User: The target is bacterial small ribosomal subunit protein bS16: MAVRIRMMRMGRKNRPFYRIGAFDAHEERDGMSIENLGTYDPMESNNEKQVTLKRERVDYWLSVGAKPTETVASIFKKLGIAFKK

The starting nanobody, numbered sequentially, is: QVQLVESGGGLVQAGGSLRLSCAASGFTSSNSYVAWFRRAPGKEREFVAAINWRDGSTYYADSVKGRFTISRDHAKNTVSLQMNSLRPEDTAVYYCAANVRRYDSDGYVSYSEYWGQGTRVTVSA

In silico complex, binder last:
Amino acid sequence: MAVRIRMMRMGRKNRPFYRIGAFDAHEERDGMSIENLGTYDPMESNNEKQVTLKRERVDYWLSVGAKPTETVASIFKKLGIAFKK
Amino acid sequence: QVQLVESGGGLVQAGGSLRLSCAASGFTSSNSYVAWFRRAPGKEREFVAAINWRDGSTYYADSVKGRFTISRDHAKNTVSLQMNSLRPEDTAVYYCAANVRRYDSDGYVSYSEYWGQGTRVTVSA
Repeated sequence: MAVRIRMMRMGRKNRPFYRIGAFDAHEERDGMSIENLGTYDPMESNNEKQVTLKRERVDYWLSVGAKPTETVASIFKKLGIAFKK
Repeated sequence: QVQLVESGGGLVQAGGSLRLSCAASGFTSSNSYVAWFRRAPGKEREFVAAINWRDGSTYYADSVKGRFTISRDHAKNTVSLQMNSLRPEDTAVYYCAANVRRYDSDGYVSYSEYWGQGTRVTVSA
């Protein structure tokens, strides 16, 4: 069973806000996370506050083979977080 | 409000078995994962096993696959971890965790992550 690090929409309708989590790769898009890893607020004006990550937990999941989705991968690249493929 | 309480930890010799239990209060039968994690001294918390509360689908870390079995009991509102063929490296505090998705009446979507206090497992050589 594979684990993906991906986003899931949360909060109010018409206010983009996302949970970043570790998910079973076969879960549906609106499925539940195994572990919460952070948040992404695209409407936050302070770039330093747009993304919140539990870095040690992200690193743990990456170390056991979890793979980020394309969207999460671009966040990781901006933050200097190394990941495979 | 969900509360999780682990039990069943203790001292056991290598090769032995223990059964951990996670009792949930305030837990609904909504779509959620319930998972076991463990933390050995000086190490990061690592994933052990998870079960989908609704459909019973299971997932195991490679280090425990074939030795541990996760199960749930809807009537008792519990999740259990049967640990067989225990090894000294299984020594850790074991935590139960639950992730719950809720819709409020306003259409607000929230995710809540709950953790138990942990139960200690010691496996002696």

Advisor: Every structure and mutation effect here is inferred from computational predictions, not measured.

User: The nanobody's Ser32 grazes target Met32, while its Glu113 hydrogen-bonds to target Asn36 and forms a salt bridge with Lys54. Which is predicted to bind more strongly, the starting design or a mutant with Ser32Trp and Glu113Val?

Advisor: The starting design is predicted to, by far, and is the current lead. The mutant has no reliable placement. Lost charge pairing or added bulk could be responsible.

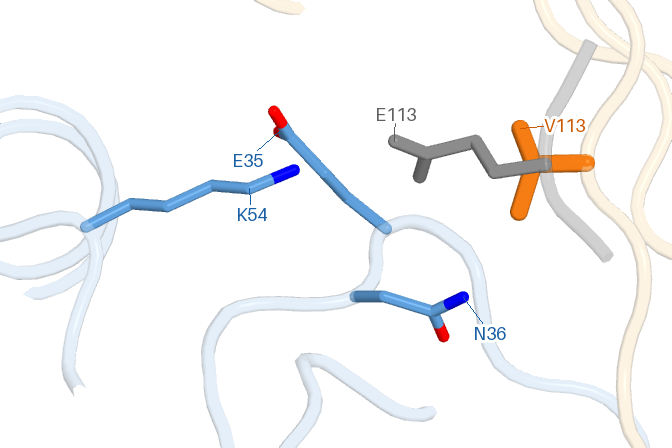
Glu113Val (old side chain gray, new orange) with target Glu35, Asn36 and Lys54 (blue). Here and below, any dashes link polar atoms that lie close in one sampled model; the text counts only contacts that most of the models share.

User: Assume Val100Met, Arg101Phe and Tyr111Glu in CDR3. Val100 grazes target Met32, Arg101 pairs with target Asp30, and Tyr111 covers target Met8, Met10, Arg19 and Met32. Is binding predicted to drop?

Advisor: Yes, steeply. Met100 adds little, and Phe101 rests on target Met8, Gly31 and Met32 but loses Asp30. Glu111 pairs with target Arg19 yet leaves Met8 and Met32; a carboxylate probably suits this greasy patch poorly.

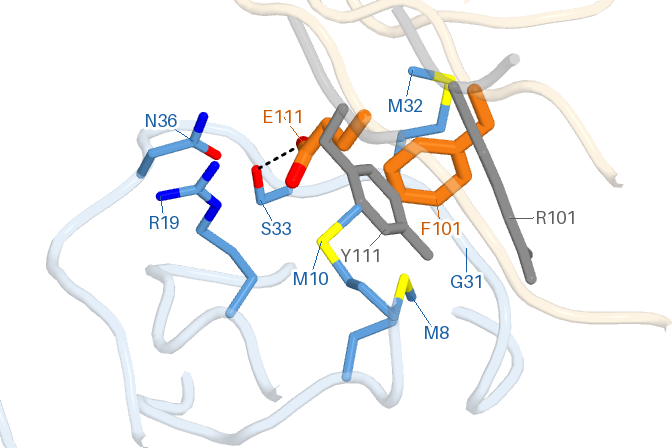
Tyr111Glu and Arg101Phe with target Met8, Met10, Arg19 and Met32.

User: Does predicted binding survive Tyr33Leu, Asn99Tyr and Glu113Ser intact? Tyr33 contacts target Glu27 and Met32, Asn99 hydrogen-bonds to target Ile34 and Asn36, and Glu113 pairs with target Lys54.

Advisor: No, predicted binding weakens greatly, with no dependable arrangement. Removing several polar contacts together may be the cause.

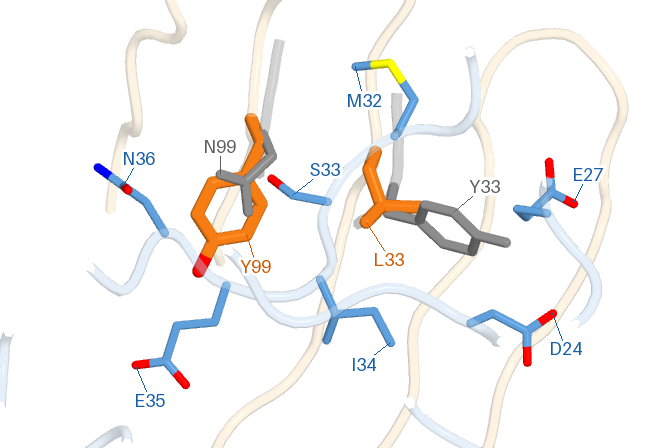
Asn99Tyr and Tyr33Leu with target Glu27, Met32, Ile34 and Asn36.

User: Rank Asp55Arg plus Val109Ile against the current lead. Asp55, in CDR2, has no stable partner; Val109 lies on target Met10 and bonds backbone to backbone with Gly11.

Advisor: The mutant is predicted to bind more strongly and becomes the current lead. Ile109 keeps the same contacts, Arg55 has no stable partner either, and binder Asn52 gains a hydrogen bond to target Glu27. Isoleucine may cover the methionine better, or arginine may suit the acidic surroundings.

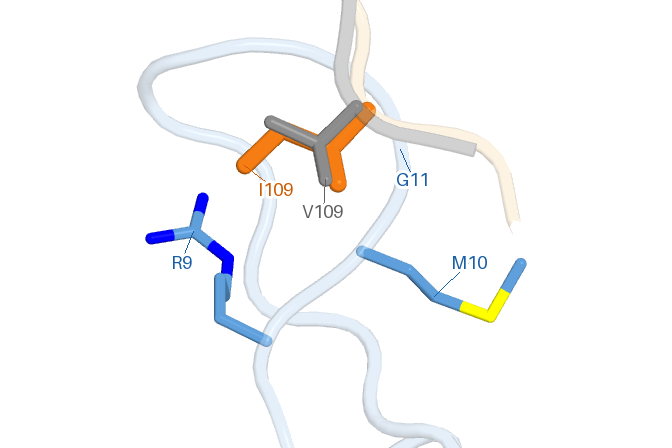
Val109Ile with target Arg9, Met10 and Gly11.

User: Suppose Tyr33Phe, Ile109Pro and Glu113Phe. Tyr33 now hydrogen-bonds to target Asp24 and Glu27, Ile109 to target Gly11, and Glu113 pairs with target Lys54. Does predicted binding fall?

Advisor: Yes, it falls. Those polar links vanish, leaving Phe33 on target Met32 and Ile34, Phe113 on target Glu35, and Pro109 just brushing target Met10. Proline lacks a backbone NH, which plausibly contributes.

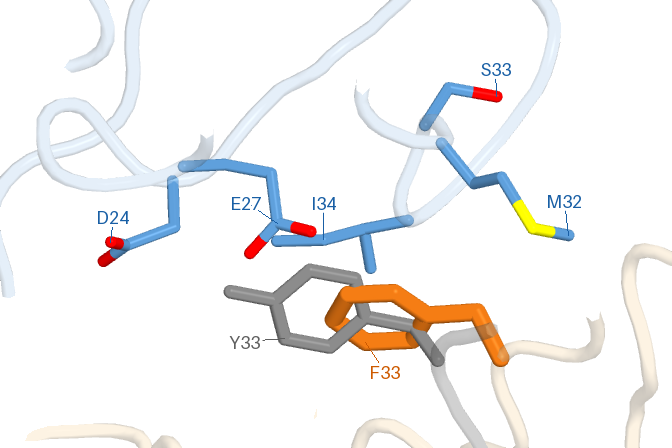
Tyr33Phe with target Asp24, Glu27, Met32 and Ile34.

User: Does modelled binding withstand Ala35Trp, Tyr59Asn and Asp106Glu? Ala35 grazes target Ile34, Tyr59 hydrogen-bonds to target Asp24, and Asp106 brushes target Lys13.

Advisor: No, it is predicted to weaken sharply. Trp35 bonds to target Ile34, Asn59 to target Ala2 and Asp24, and Glu106 pairs with target Arg12. However, binder Tyr33 loses its bond to target Glu27, and framework Phe37 leaves target Glu35 and Trp61. The bulky tryptophan may displace its neighbors.

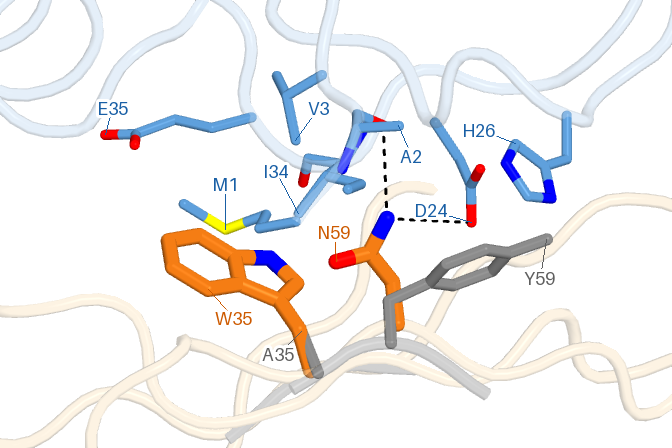
Tyr59Asn and Ala35Trp with target Ala2, Asp24, Ile34 and Glu35.

User: Which is expected to bind more strongly, the current lead or a mutant with Tyr33Ile, Asp104Asn and Tyr111Ile? Tyr33 contacts target Asp24, Glu27, Met32 and Ile34, Asp104 touches nothing consistently, and Tyr111 covers the target's methionine patch.

Advisor: The mutant appears stronger in the predictions and becomes the current lead. Ile33 sits on target Met32 and Ser33, Ile111 on target Met8, Met10 and Arg19, and Asn104 stays free. Binder Arg55 and Asp106 gain salt bridges to target Glu28 and Arg12, respectively. Smaller side chains may let the loops resettle, though no single mutation can be credited.

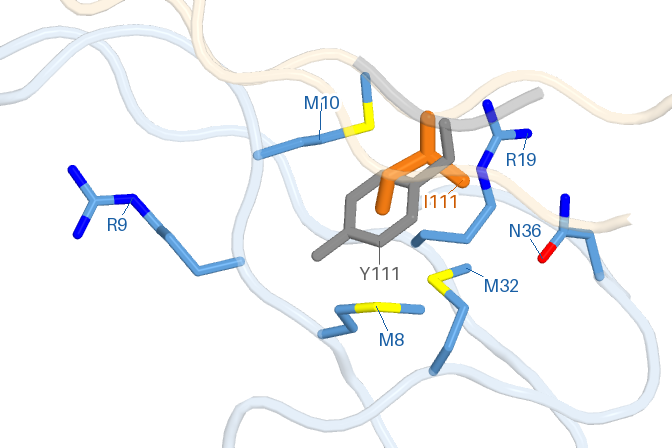
Tyr111Ile with target Met8, Met10, Arg19 and Met32.

User: Assume Asn52Lys, Asp106Ala and Tyr108Thr. Asn52 hydrogen-bonds to target Glu27, Asp106 pairs with target Arg12, and Tyr108 lies over target Gly11 and Arg12. Is a drop predicted?

Advisor: Yes, a large one. Lys52 gains salt bridges to target Glu27 and Asp30, but Ala106 and Thr108 both release target Arg12. That loss may outweigh the gain.

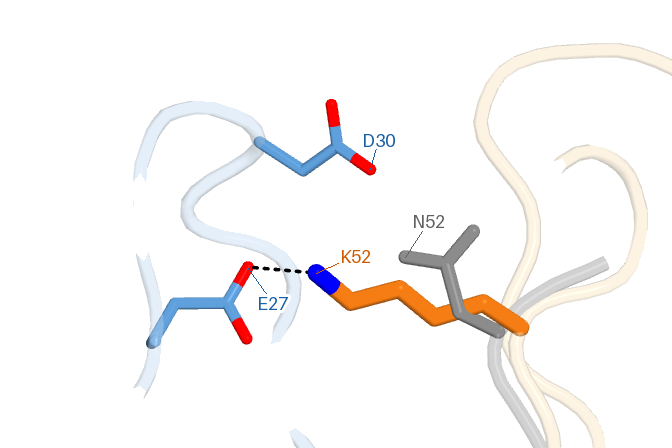
Asn52Lys with target Glu27 and Asp30.

User: Is binding predicted to survive Arg55His, Asp106Ala and Glu113Tyr? All replace salt-bridging residues: Arg55 pairs with target Glu27 and Glu28, Asp106 with target Arg12, and Glu113 with target Lys54.

Advisor: No, computed binding is far weaker. His55 hydrogen-bonds to target Glu28, Tyr113 to the backbone of target Ile34, and Ala106 is unengaged. These neutral contacts seem poor substitutes for complementary charges.

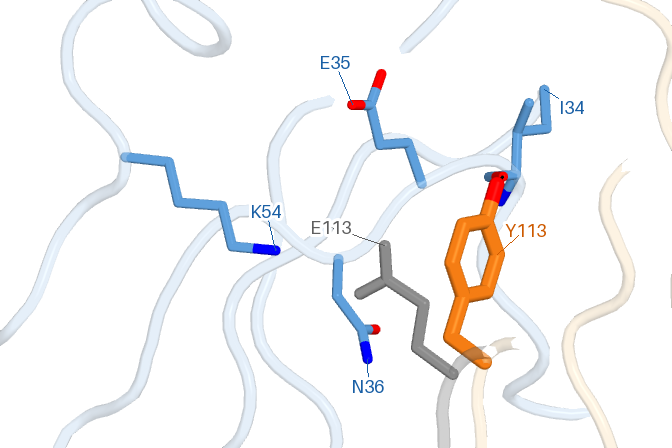
Glu113Tyr with target Ile34, Glu35 and Lys54.

User: Rank Ile33Asn, Arg101His and Ile109Trp against the current lead. Ile33 touches target Met32 and Ser33, Arg101 target Met8, Met32 and Asp30, and Ile109 target Met10 and Gly11.

Advisor: The current lead is predicted to bind far more strongly. The mutant's position is uncertain, so disrupted packing around the target's methionines is only a guess.

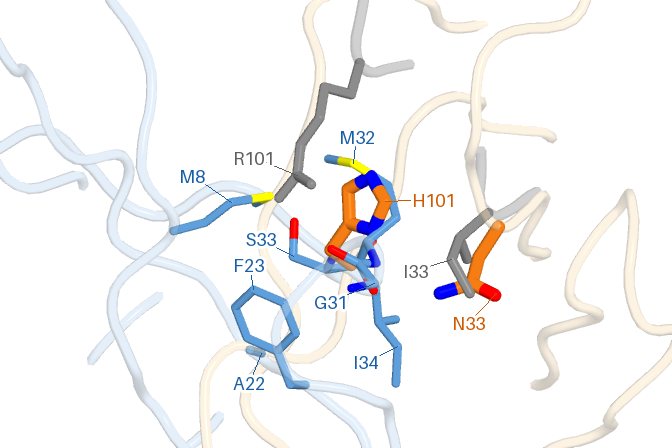
Arg101His and Ile33Asn, overlaid on the earlier design's pose, with target Met8, Met32 and Ser33.

User: Suppose Asp106Glu, Gly107Arg and Tyr108Ser. Asp106 pairs with target Arg12; Gly107 skims target Gly11 and Arg12, and Tyr108 rests on both. Is binding expected to drop?

Advisor: Yes, greatly. Glu106 keeps the salt bridge, Arg107 finds no lasting partner, and Ser108 touches only target Arg12. The loop may need the aromatic ring's surface or glycine's flexibility.

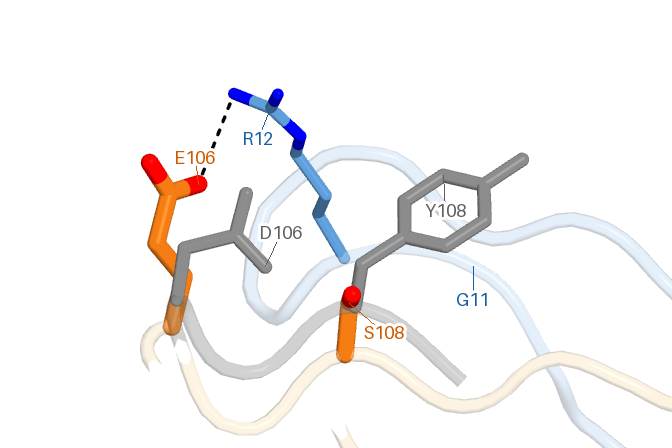
Tyr108Ser and Asp106Glu with target Gly11 and Arg12.

User: Does computed binding stay intact with Ile33Thr, Ala35Lys and Arg55Asn? Ile33 sits on target Met32 and Ser33, Ala35 grazes target Ile34, and Arg55 pairs with target Glu27 and Glu28.

Advisor: No, predicted binding falls steeply, and no convincing complex emerges. Lysine may crowd position 35, while asparagine cannot supply arginine's charge.

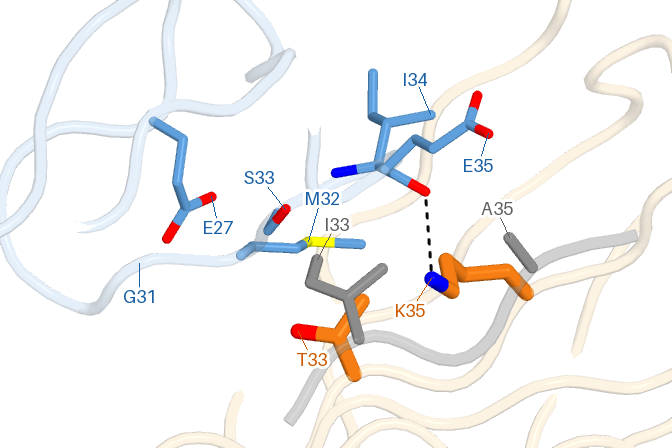
Ile33Thr and Ala35Lys with target Met32, Ser33 and Ile34.

User: How do Arg101His, Ile109Leu and Glu113Trp together compare with the current lead? Arg101 bonds to the backbone of target Asp30, Ile109 lies on target Met10, and Glu113 pairs with target Lys54.

Advisor: The current lead has much stronger predicted binding. The mutant cannot be placed reliably, so contacts offer no explanation, though earlier mutants replacing Arg101 or Glu113 also lose ground.

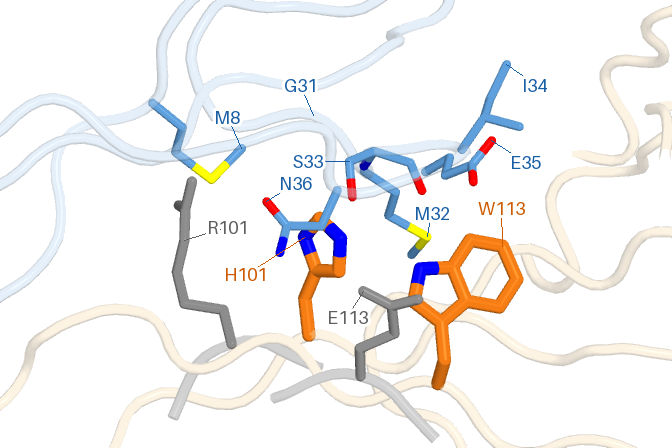
Arg101His and Glu113Trp with target Met8, Met32 and Asn36.

User: Assume Ile33Arg and Asn99Asp. Ile33 touches target Met32 and Ser33; Asn99 hydrogen-bonds to target Ser33, Ile34 and Asn36. Does predicted binding drop?

Advisor: Yes, sharply. Arg33 pairs with target Glu27 and contacts Met32 and Ile34, but Asp99 bonds only to target Ser33. Binder Phe37 also leaves target Trp61, and binder Asn52 loses its bond to target Glu27. An aspartate without a positive partner on the target may be costly.

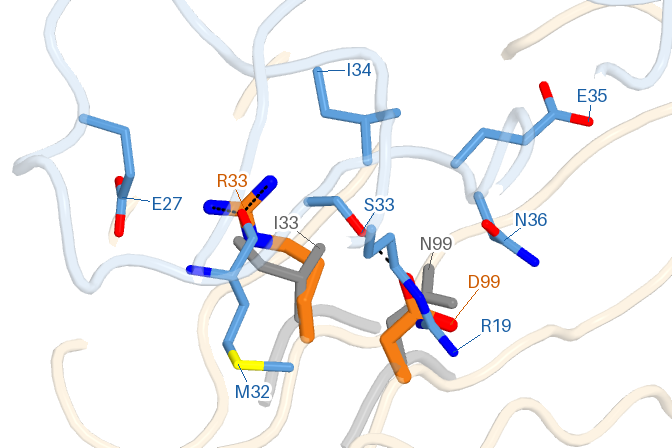
Ile33Arg and Asn99Asp with target Arg19, Glu27, Met32 and Ser33.

User: Is binding expected to survive Ile33Tyr, Arg55Gly and Ile109Val? Ile33 rests on target Met32 and Ser33, Arg55 pairs with target Glu27 and Glu28, and Ile109 covers target Met10.

Advisor: No, it is predicted to weaken greatly. Tyr33 bonds to target Asp24, Val109 keeps its predecessor's contacts, and Gly55 loses the acidic pair. Since the other mutations restore starting residues, losing Arg55 is a plausible cause, though not isolated.

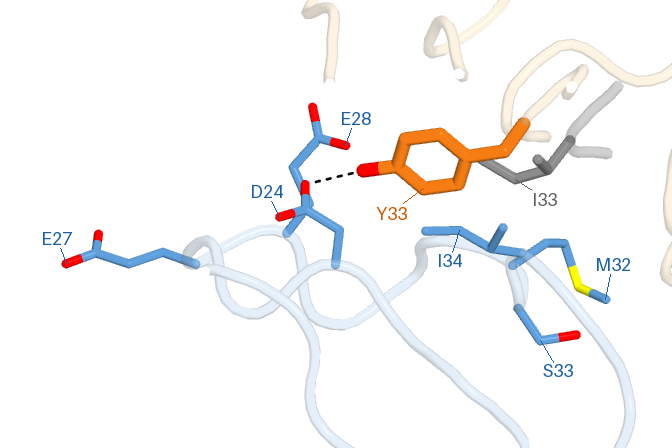
Ile33Tyr with target Asp24, Glu27, Met32 and Ile34.

User: Rank Ile33Arg, Asn99Asp and Ile111Tyr against the current lead. Ile33 and Asn99 contact the target stretch from Met32 to Asn36, while Ile111 lies on target Met8, Met10 and Arg19.

Advisor: The mutant is predicted to bind more strongly and becomes the current lead. Arg33 bonds to the backbone of target Ser33 and Ile34, Asp99 forms a salt bridge with target Arg19, and Tyr111 extends to target Met32, although binder Asp106 releases target Arg12. Only Tyr111 separates this from the much poorer Ile33Arg and Asn99Asp mutant, so it is decisive in this setting. Its ring may position target Arg19 to meet the aspartate.

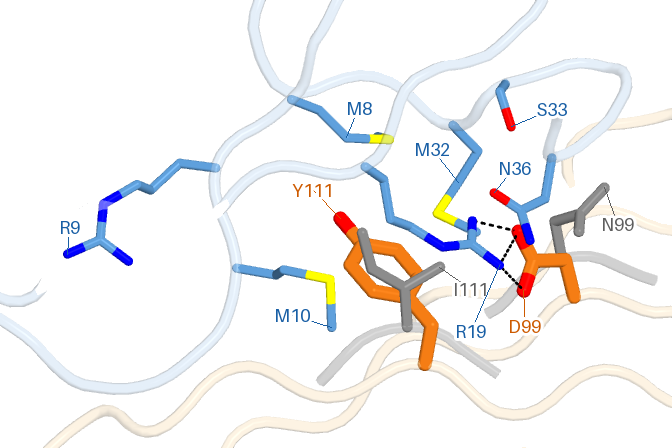
Ile111Tyr and Asn99Asp with target Met8, Met10, Arg19 and Met32.

User: Suppose Tyr59Arg, Arg101Val and Tyr111Trp. Tyr59 contacts target Met1, Asp24 and Glu27, Arg101 target Asp30 and Met32, and Tyr111 the target's methionine patch. Is binding predicted to fall?

Advisor: Yes, a long way, with no trustworthy binding geometry. Valine cannot reproduce arginine's side-chain hydrogen bond, and tryptophan may be too large, but the effects cannot be separated.

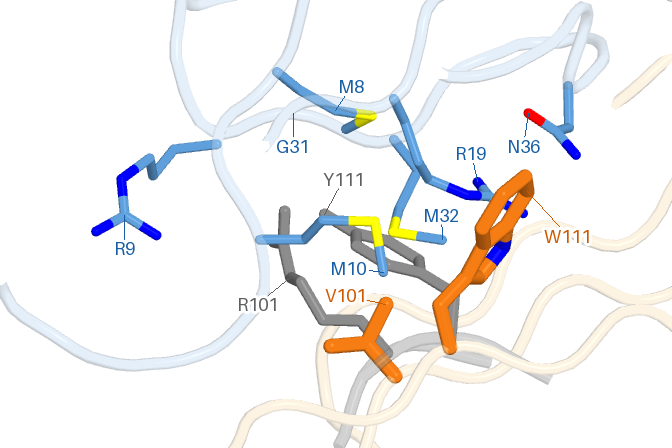
Tyr111Trp and Arg101Val, overlaid on the earlier design's pose, with target Met8, Met10, Arg19 and Met32.

User: Does predicted binding hold up under Arg33Phe and Asp106Ile? Arg33 bonds to the backbone of target Ser33 and Ile34, while Asp106 only brushes target Lys13.

Advisor: No, modelled binding is far weaker and the placement unresolved. Phenylalanine cannot make arginine's hydrogen bonds, and isoleucine may be unfavorable at a probably exposed loop position.

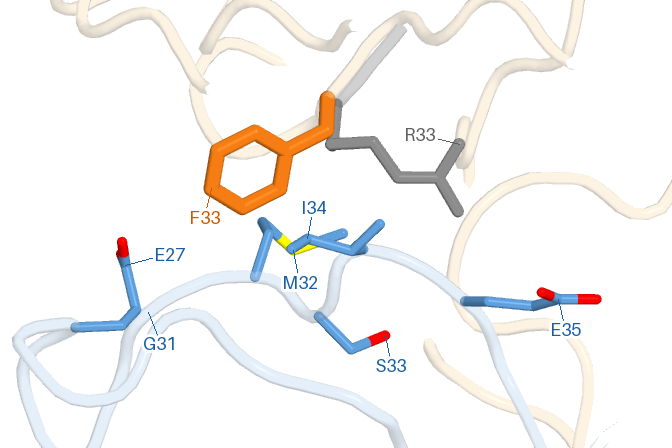
Arg33Phe, overlaid on the earlier design's pose, with target Met32, Ser33 and Ile34.

User: Which has the stronger predicted binding, the current lead or a mutant with Arg33Leu, Asp99Glu and Tyr108Glu? Arg33 grips the target backbone, Asp99 pairs with target Arg19, and Tyr108 covers target Gly11 and Arg12.

Advisor: The current lead, by prediction. Leu33 touches target Met32 and Ile34 without the backbone bonds, Glu99 keeps the salt bridge and adds target Ser33, and Glu108 retains tyrosine's partners. Binder Glu113 loses its bond to target Asn36. The missing hydrogen bonds or aromatic surface may explain the decline.

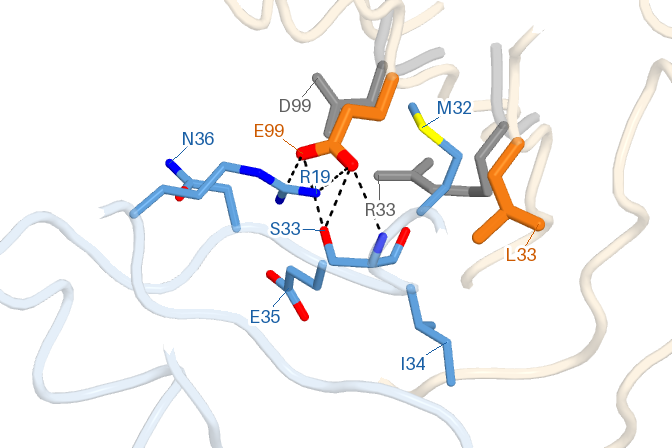
Asp99Glu and Arg33Leu with target Arg19, Met32, Ser33 and Ile34.

User: Which design is best overall, and what does this target want from a binder?

Advisor: The best carries Tyr33Arg, Asp55Arg, Asn99Asp, Asp104Asn and Val109Ile, and is predicted to bind far more strongly than the start: QVQLVESGGGLVQAGGSLRLSCAASGFTSSNSRVAWFRRAPGKEREFVAAINWRRGSTYYADSVKGRFTISRDHAKNTVSLQMNSLRPEDTAVYYCAADVRRYNSDGYISYSEYWGQGTRVTVSA

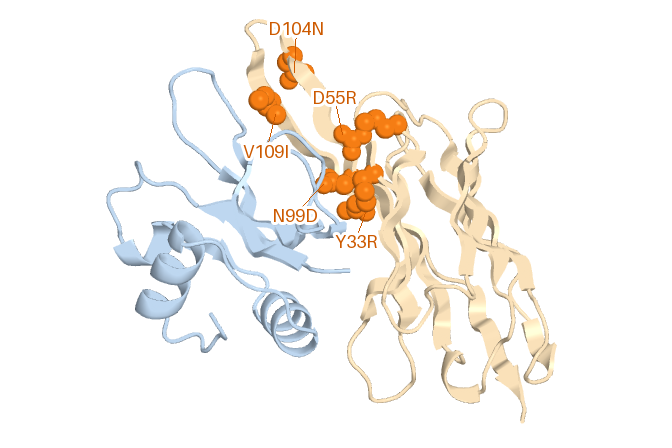
The final complex, with the target pale blue, the binder pale orange and side chains that differ from the start as orange spheres.

The predictions favor a CDR3 that covers target Met8, Met10 and Met32, using Ile109, the long side chain of Arg101 and a largely hydrophobic residue at 111. Isoleucine serves there alongside Ile33 and Asn99, but tyrosine is strongly preferred alongside Arg33, which bonds to the target backbone, and Asp99, which pairs with target Arg19.

Around that core, they favor complementary charges: Arg55 toward target Glu27 and Glu28, and Glu113 toward target Lys54. Binder Tyr59 and Tyr108 add aromatic surface. Framework Phe37, Arg45, Glu46 and Phe47, never mutated here, meet target Ile34, Glu35 and the helix bearing Arg57, Tyr60 and Trp61.

They disfavor mutants with bulk at binder position 35, proline at 109, a nonaromatic residue at 108, or replacements of Arg55, Arg101 or Glu113, although each warning rests on combined mutations. New salt bridges do not guarantee better predicted binding, so neighboring positions are best chosen together.